Researcher: The target is the probable DNA replication complex GINS protein PSF1 (gins1) from Dictyostelium discoideum: MFTKTAIELIKELRGTDSIPHYNDTSIKATIDEMIALYEDLIKTITEHKEQKKEPFYLQHAITFHNSINRDKRCILAYLNERLNRIKEYRWSSGQSLLPDQLKERLSQNEIQFFSEYDKILTEYNSKVGLDLTIDPQPPKELYIEVRVIKELGEVVLNSGCTVNLNLNTTHFLKRSDITNLVKNGSLEHII

The starting antibody Fv, with heavy (HC) and light (LC) chains each numbered sequentially, is: VH: QVQLVQSGAEVKKPGASVKVSCKAFGYTFTGYYLHWVRQAPGQGLEWVGWIYPNSGGTNYAQKFQGRVTMTRDTSISTAYMELSRLRSDDTAVYYCARLGDSYRSTGFYFDYWGQGTMVTVSS VL: DIQMTQSPSSVSASVGDRVTIACRASQSISNYLNWYQQRPGKAPQLLIYAASSLQSGVPSRFSGSGSGTDFTLTINSLQPEDFATYYCQQYYSTPYTFGGGTKLEIK

Backbone model:
């Protein structure tokens, strides 16, 4: 049965509220399965091209194709969920350093990802003069889309930027620059 | 209910070996790191090392490197710590402890402990 | 290895008192510090993880603070069941190390 190893990767994550040890063995096995399925797909297409159409050709090709896609989706879901848990760890801990127990569980690429993610957060926190991980939720909407309800004309935002806020126009603006204008009804947040 | 049950007390002579068992109940044995911590009579706690039951991988404190071996049998959910070339200063209560964590809580801590196994080394 | 220094080594206090126990790491460990309580003849039990986070089921009279190298455990309104030895433990880097312990005694 194809895709069994890939499904077990997903079950591993669903079975825990931690970041489990990176399952390099099962990922490699799934990739090897995908390569073998791809070779079988190419062989199936080549034999069809050189021979008359057979009644099972399409069923075989569809099976190989769907199995490859399922393996791909499982690996990507596994890796993406692990990265999401690593990001959430950085936000929740507020720390730039990984403890040894967590490093033991991560792949080299995942450790590098944490380092790059930490750099982005640290640089952003420095520019805004805050440590955003003091509140352990990332801002969902740093910029929002707004419609101008009251004619405001040319306005200088808190950031120093000048924008022209004409009636019924829409703009994509930083929430912190326009909070008071949304509160007083001059701008309407477009969801 | 999570529980760790250790083997009984042992009396050994200097130079001998001891093997302490730790049987896990109420959780997926292979999903958690298991640590060993010892405590000499009237003294503080000292970390010995860990085993990851899924892979059998280990990490030992440098002080015990070469004398300690940690193993497990996943079919009976049991971990073992063997300490060789025993000395009188190895006299201690030996605990196994499960490492608890959650990526949201950011903690790594010993959430469940065995009852302890007294190992006495005397001539 | 990261050395953990606890003070005081013992403290005598009365029920209802406020007790503070200090723990110092030999290098920065961020907030990767646990506090354990150990009653005589029993295994240690977790009180606080991540320097200040209270474990489920631990009374709110226990609190922790600190980051970097200096940490404290505070017990507000001491109760008779709080007689025990308290240990800090760093989990930043192996080998994991414990403080020397603080024995809390009732007058």
């Amino acid at each position: 049965m194809f895709t069994k190893t890939a499904i077990e990767l997903i079950k591993e994550l669903r079975g825990t509220d931690s970041i489990p040890h990176y399952n390099d063995t099962s990922i490699k096995a799934t990739i090897d399965e995908m390569i073998a399925l791809y070779e079988d797909l190419i062989k199936t297409i080549t034999e069809h091209k050189e021979q008359k159409k057979e009644p099972f050709y399409l069923q075989h090709a569809i099976t190989f194709h769907n199995s490859i896609n399922r393996d791909k989706r499982c690996i990507l879901a596994y890796l993406n969920e692990r990265l999401n848990r690593i990001k959430e760890y950085r936000w929740s801990s507020g720390q730039s350093l990984l403890p040894d127990q967590l490093k033991e569980r991560l792949s080299q690429n995942e450790i590098q990802f944490f380092s790059e993610y930490d750099k982005i957060l640290t640089e952003y926190n420095s520019k805004v003069g805050l440590d955003l991980t003091i509140d352990p939720q990332p801002p969902k909407e740093l910029y929002i889309e707004v419609r101008v309800i009251k004619e405001l004309g040319e306005v200088v935002l808190n950031s120093g930027c000048t924008v022209n806020l004409n009636l019924n126009t829409t703009h994509f603006l930083k929430r912190s620059d326009i909070t008071n204008l949304v509160k007083n009804g001059s701008l309407e947040h477009i969801i | 209910q999570v529980q760790l049950v250790q083997s009984g007390a042992e009396v050994k002579k200097p130079g001998a070996s001891v093997k302490v068992s730790c049987k896990a109940f109420g959780y997926t044995f292979t999903g958690y790191y298991l640590h060993w911590v010892r405590q000499a009579p009237g003294q503080g706690l000292e970390w010995v090392g860990w085993i990851y039951p899924n892979s059998g991988g280990t990490n030992y404190a440098q002080k015990f490197q070469g004398r300690v071996t940690m193993t497990r049998d996943t079919s009976i959910s049991t971990a073992y710590m063997e300490l060789s070339r025993l000395r009188s200063d190895d006299t201690a209560v030996y605990y196994c402890a499960r490492l608890g964590d959650s990526y949201r809580s950011t903690g790594f801590y010993f959430d469940y402990w065995g009852q302890g196994t007294m190992v006495t080394v005397s001539s | 290895d990261i050395q953990m220094t606890q003070s005081p080594s013992s403290v005598s206090a009365s029920v209802g008192d406020r007790v503070t126990i200090a723990c110092r790491a030999s290098q920065s460990i961020s907030n990767y510090l646990n506090w354990y309580q150990q009653r005589p003849g029993k295994a240690p039990q977790l009180l606080i993880y991540a320097a200040s986070s209270l474990q489920s089921g631990v009374p709110s009279r226990f609190s922790g603070s600190g980051s970097g190298t200096d940490f404290t455990l505070t017990i507000n309104s001491l109760q008779p069941e709080d007689f025990a030895t308290y240990y800090c433990q760093q989990y930043y880097s192996t080998p994991y190390t414990f403080g020397g312990g603080t024995k809390l005694e009732i007058k």

Modeller: All structures and binding outcomes here are computed predictions, not laboratory measurements.

Researcher: In the first trial, is HC p.Thr106Ser with HC p.Phe108Tyr likely to strengthen binding?

Modeller: No, it is probably neutral, so the starting design remains our reference. Both positions lie in CDR-H3. HC Ser106 keeps threonine's packing against target Tyr89 and Ser93 but loses Ser92. The ring at HC 108 stays against target Pro99 and Gln101 while trading Leu102 for Tyr89. These conservative changes seem merely to redistribute contacts.

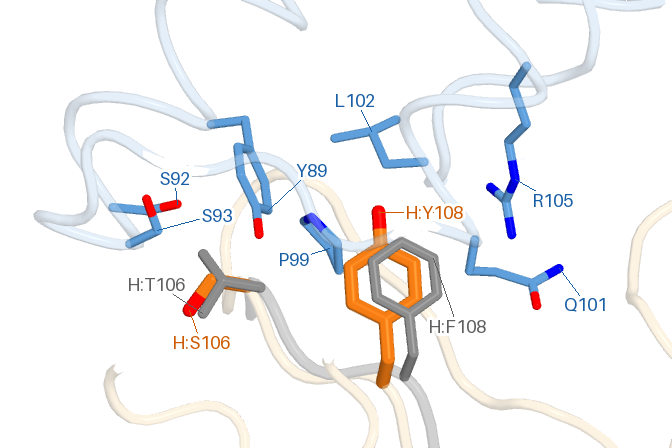
HC p.Thr106Ser and p.Phe108Tyr near target Tyr89, Ser93 and Gln101, with old side chains gray, new ones orange and target residues blue. In every panel, a dashed line is a polar contact in that particular model; some don't hold up in repeat predictions, and the text doesn't count them.

Researcher: I'm curious whether HC p.Asn59Lys holds the target more firmly than the reference does.

Modeller: No, about as firmly in the prediction, so it is not kept. In CDR-H2, asparagine has no steady target contact, whereas lysine forms a salt bridge with target Glu104. However, HC Trp50 loses its packing against that glutamate, which may cancel the benefit.

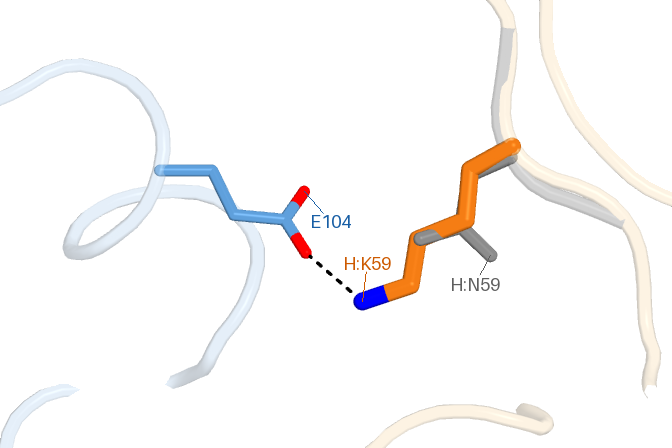
HC p.Asn59Lys beside target Glu104, with the old binder laid onto the new pose.

Researcher: Should I worry that HC p.Thr106Ser, LC p.Ala50Tyr and LC p.Thr94Arg might wreck binding?

Modeller: Yes, binding is predicted to worsen, and the reference stands. In CDR-L3, LC Thr94 hydrogen-bonds to target Asp100. The variant adopts a different pose, where LC Arg94 pairs with target Glu39 and Asp40 but sits near the like-charged Lys43. LC Tyr50 in CDR-L2 meets target Glu47, Glu50 and Gln51, while HC Ser106 leaves its old patch. No single change can be blamed for the move.

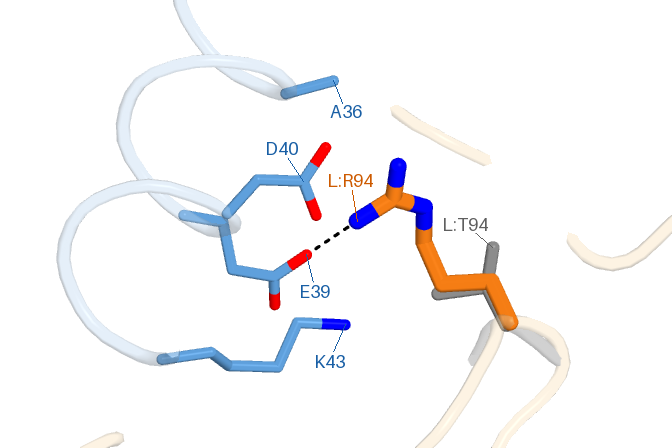
LC p.Thr94Arg near target Glu39, Asp40 and Lys43, with the old binder overlaid on the new pose.

Researcher: Is HC p.Leu34Met with HC p.Thr106Ala likely to strengthen binding?

Modeller: Yes, likely, and this becomes the reference. HC 34, in CDR-H1, has no steady target contact before or after. HC Ala106 nestles against target Tyr89, Ser92 and Ser93, just as threonine does. A small side chain without a hydroxyl may suit that patch, but the contacts do not explain the gain, and either change could contribute.

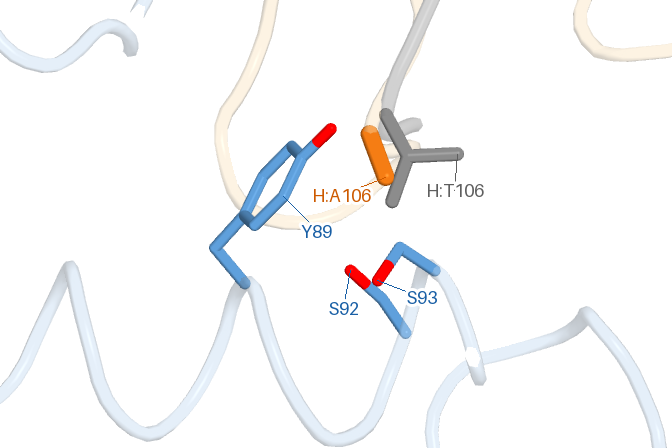
HC p.Thr106Ala with target Tyr89, Ser92 and Ser93.

Researcher: I'd appreciate your insight on HC p.Asn59Lys, HC p.Ala106Ser and LC p.Tyr91His. Is the target bound more firmly?

Modeller: No, less firmly in the prediction, so none is kept. HC Lys59 again pairs with target Glu104, which loses its packing with HC Tyr33 and HC Trp50. HC Ser106 loses alanine's contact with target Tyr89, and the backbone hydrogen bond from HC Arg104 to target Ser92 disappears. LC 91, in CDR-L3, only grazes target Pro99 either way.

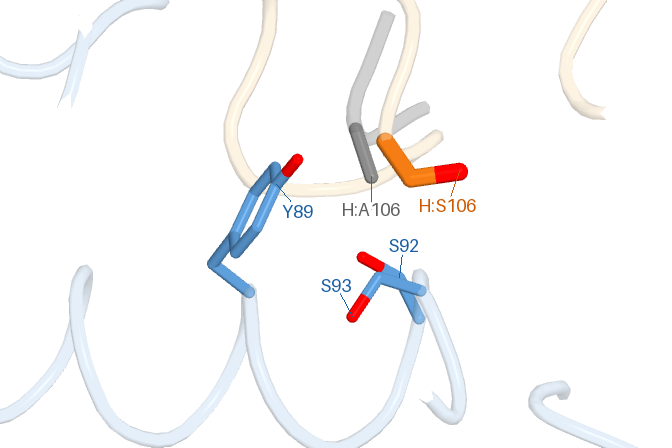
HC p.Ala106Ser with target Tyr89, Ser92 and Ser93.

Researcher: I'm worried LC p.Ser30Asp might ruin binding. Should I be?

Modeller: No, predicted binding is about unchanged, and the reference stays. In CDR-L1, aspartate still rests against target Gln95 but lacks serine's hydrogen bond to it. That bond appears dispensable, though contacts also shift elsewhere.

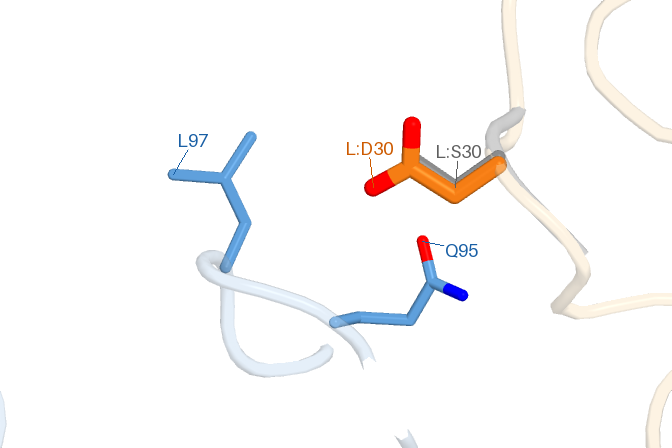
LC p.Ser30Asp near target Gln95 and Leu97, with the old binder overlaid on the new pose.

Researcher: Are HC p.Asn59Lys, HC p.Ala106Ser and LC p.Ser30Tyr likely to strengthen binding?

Modeller: No, they probably weaken it and are dropped. LC Tyr30 lies against target Gln95 and Leu97, without serine's hydrogen bond. HC Ser106 keeps alanine's packing and adds a backbone hydrogen bond to target Tyr89, and HC Lys59 makes its salt bridge. Yet target Glu104 again loses both aromatic partners, and HC Arg104 its bond to target Ser92.

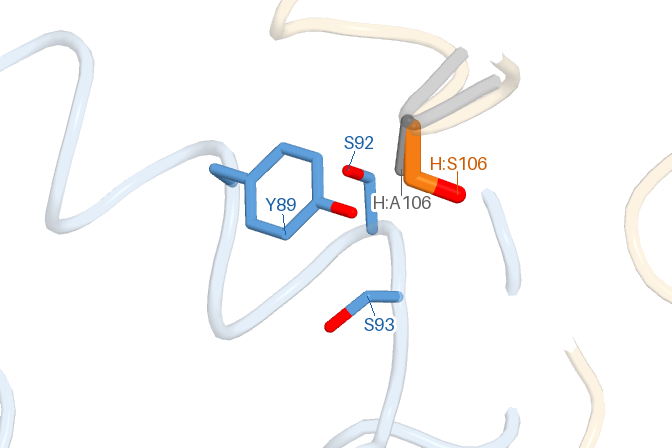
HC p.Ala106Ser beside target Tyr89, Ser92 and Ser93.

Researcher: Do HC p.Gly57Asp, HC p.Asn59Lys and HC p.Ala106Ser leave the target bound more firmly than the reference does?

Modeller: No, the predicted hold is weaker, so the reference stands. HC 57, in CDR-H2, has no steady target contact either way. HC Ser106 keeps its packing and HC Lys59 pairs with target Glu104, but the same losses recur at target Glu104 and Ser92. The shared pair of changes is therefore suspect. Since the lysine alone is neutral on the starting design, serine may be undoing an advantage of alanine, though no trial isolates that.

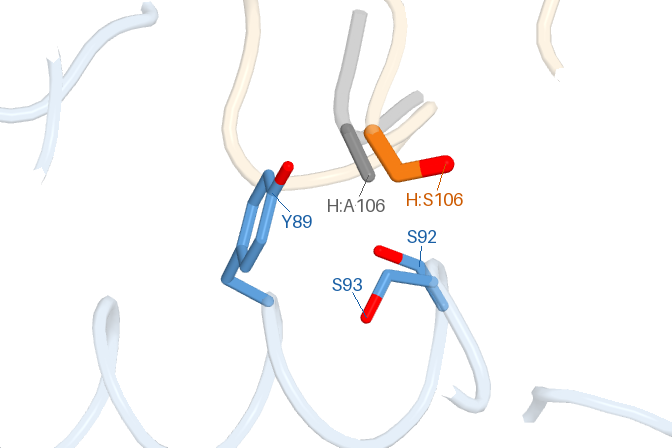
HC p.Ala106Ser and target residues Tyr89, Ser92 and Ser93.

Researcher: Should I be concerned that HC p.Leu99Gln with LC p.Thr94Tyr might spoil binding?

Modeller: No, predicted binding improves slightly, and both enter the reference. In CDR-H3, HC Gln99 replaces leucine's packing against target Gln101 with a hydrogen bond, plausibly a better match for an amide. LC Tyr94 keeps the backbone bond to target Asp100 and loses threonine's other bond there. Its longer side chain lies along target Asp100, Gln101 and Glu104 and hydrogen-bonds to the last. HC Tyr33 and HC Trp50 lose that glutamate, but the new tyrosine may compensate. The credit cannot be divided between the changes.

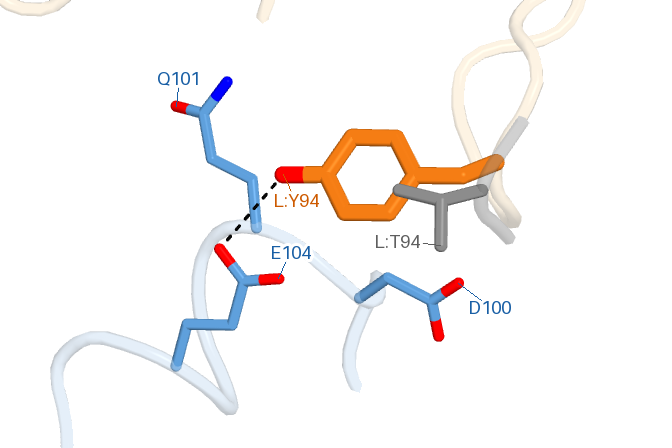
LC p.Thr94Tyr with target Asp100, Gln101 and Glu104.

Researcher: Is HC p.Ser105Asn with LC p.Tyr96Trp likely to tighten binding?

Modeller: No, it is probably neutral, and neither is kept. HC 105, in CDR-H3, only brushes target Ser92 with either side chain. In CDR-L3, LC Trp96 replaces tyrosine's hydrogen bond to target Gln101 with packing, suggesting that the hydroxyl is not essential.

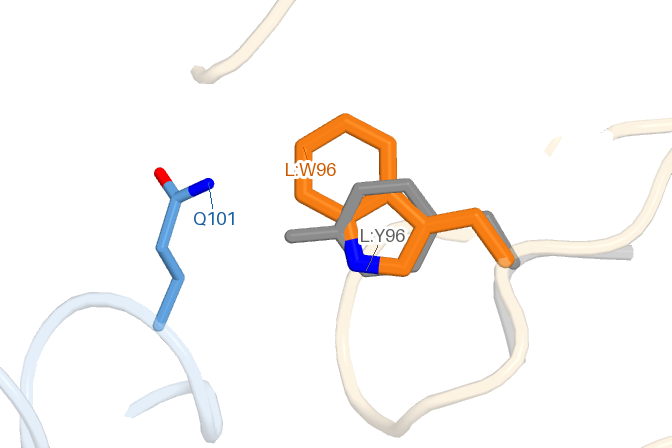
LC p.Tyr96Trp beside target Gln101.

Researcher: I wonder whether HC p.Asn59Lys with LC p.Ala50Arg gives a firmer hold.

Modeller: No, the modelled hold is about as firm, so the reference stays. HC Lys59 turns a glancing contact with target Glu104 into a salt bridge. LC Arg50 hydrogen-bonds to the backbone of target Ser92, where alanine has no steady contact. The cost of taking charged groups out of water may offset these bonds.

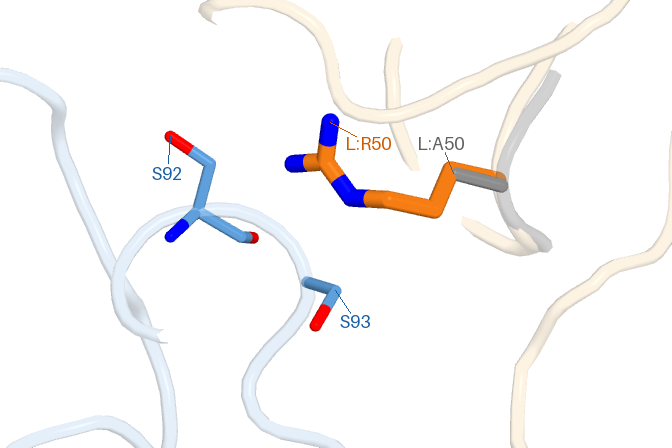
LC p.Ala50Arg near target Ser92 and Ser93.

Researcher: I'm worried LC p.Ser30Gly, LC p.Ala50Arg and LC p.Tyr96Trp might wreck binding. Should I be?

Modeller: No, they seem to leave predicted binding alone, and the reference is unchanged. LC Gly30 gives up serine's hydrogen bond and most of its contact with target Gln95. LC Arg50 again reaches the backbone of target Ser92, and LC Trp96 swaps a hydrogen bond for packing at target Gln101. Gains and losses appear to balance.

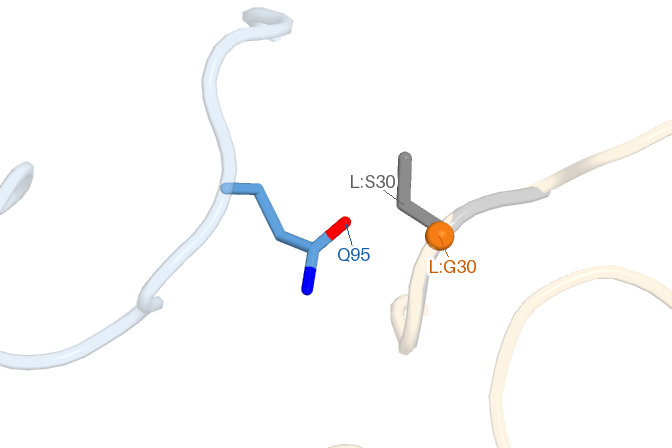
LC p.Ser30Gly near target Gln95, with the old binder overlaid on the new pose.

Researcher: Are HC p.Gly100Val, LC p.Ser30Gly and LC p.Ala50Arg likely to strengthen binding?

Modeller: Yes, likely, and all three join the reference. LC Gly30 only skims target Gln95 and Leu97, and LC Arg50 bonds to the backbone of target Ser92. HC Val100, like glycine, makes no steady target contact, but neighbouring HC Asp101 gains a hydrogen bond to target Ser18. That bond also appears in the neutral trial containing HC p.Ser105Asn, so it is not explanation enough. Valine may stiffen CDR-H3, but its effect is not isolated, because the previous trial also differs at LC 96.

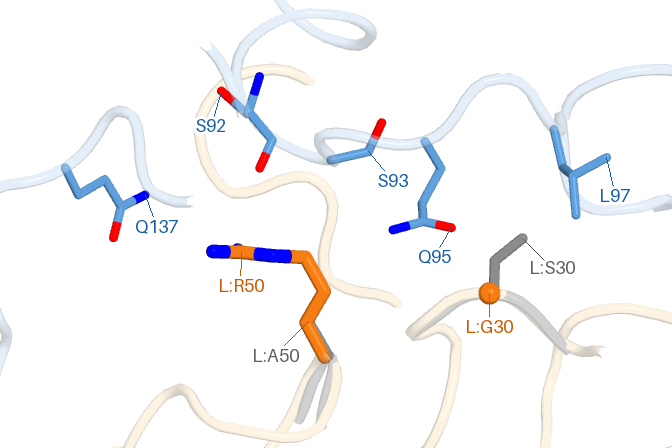
LC p.Ser30Gly and p.Ala50Arg near target Ser92, Ser93, Gln95 and Leu97, with the old binder overlaid on the new pose.

Researcher: I'm curious whether HC p.Phe108Glu leaves the target bound more firmly.

Modeller: No, far less firmly according to the prediction, so phenylalanine stays. Its ring rests against target Gln101, whereas the glutamate variant cannot be placed reliably on the target. Replacing an aromatic surface with a charge probably disrupts packing, which fits the earlier tolerance of tyrosine here.

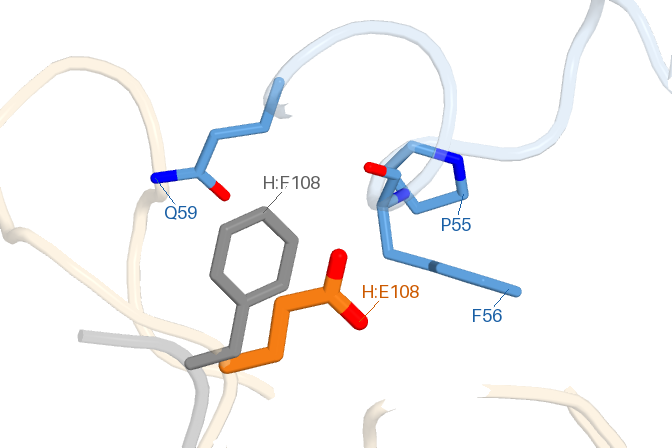
HC p.Phe108Glu with target Pro55, Phe56 and Gln59, with the old binder overlaid on the new pose.

Researcher: Which design is best overall?

Modeller: It carries HC p.Leu34Met, p.Leu99Gln, p.Gly100Val and p.Thr106Ala, with LC p.Ser30Gly, p.Ala50Arg and p.Thr94Tyr. Its interface is confidently modelled, and it is predicted to bind far better than the start. Its sequence is: VH: QVQLVQSGAEVKKPGASVKVSCKAFGYTFTGYYMHWVRQAPGQGLEWVGWIYPNSGGTNYAQKFQGRVTMTRDTSISTAYMELSRLRSDDTAVYYCARQVDSYRSAGFYFDYWGQGTMVTVSS VL: DIQMTQSPSSVSASVGDRVTIACRASQSIGNYLNWYQQRPGKAPQLLIYRASSLQSGVPSRFSGSGSGTDFTLTINSLQPEDFATYYCQQYYSYPYTFGGGTKLEIK

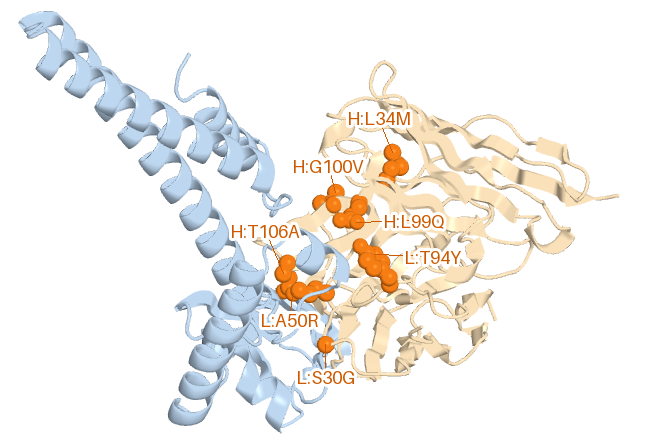
The whole final complex, with the target pale blue, the binder pale orange and side chains that differ from the start as orange spheres.

Researcher: What does this target want from a binder?

Modeller: The predictions favor aromatic packing surrounded by hydrogen bonds. HC Tyr103 lies against target Asp17, Ser18, Ile19, Arg85 and Glu88, while HC Asp101 pairs with target Arg105. LC Tyr32, LC Tyr92 and LC Ser93 cover the target stretch from Gln95 to Asp100. These binder positions are never varied, so their importance is inferred from contacts.

Among varied positions, the clearest preference is an aromatic ring at HC 108. The favored combinations also put a small alanine at HC 106 against target Tyr89, Ser92 and Ser93, an amide at HC 99 facing target Gln101, and tyrosine at LC 94 reaching target Glu104. HC Val100 is favored together with LC Gly30 and LC Arg50.

The predictions argue against glutamate at HC 108, HC Lys59 combined with HC Ser106, and the pose-shifting combination of HC Ser106, LC Tyr50 and LC Arg94. An added salt bridge to target Glu104 brings no predicted gain by itself.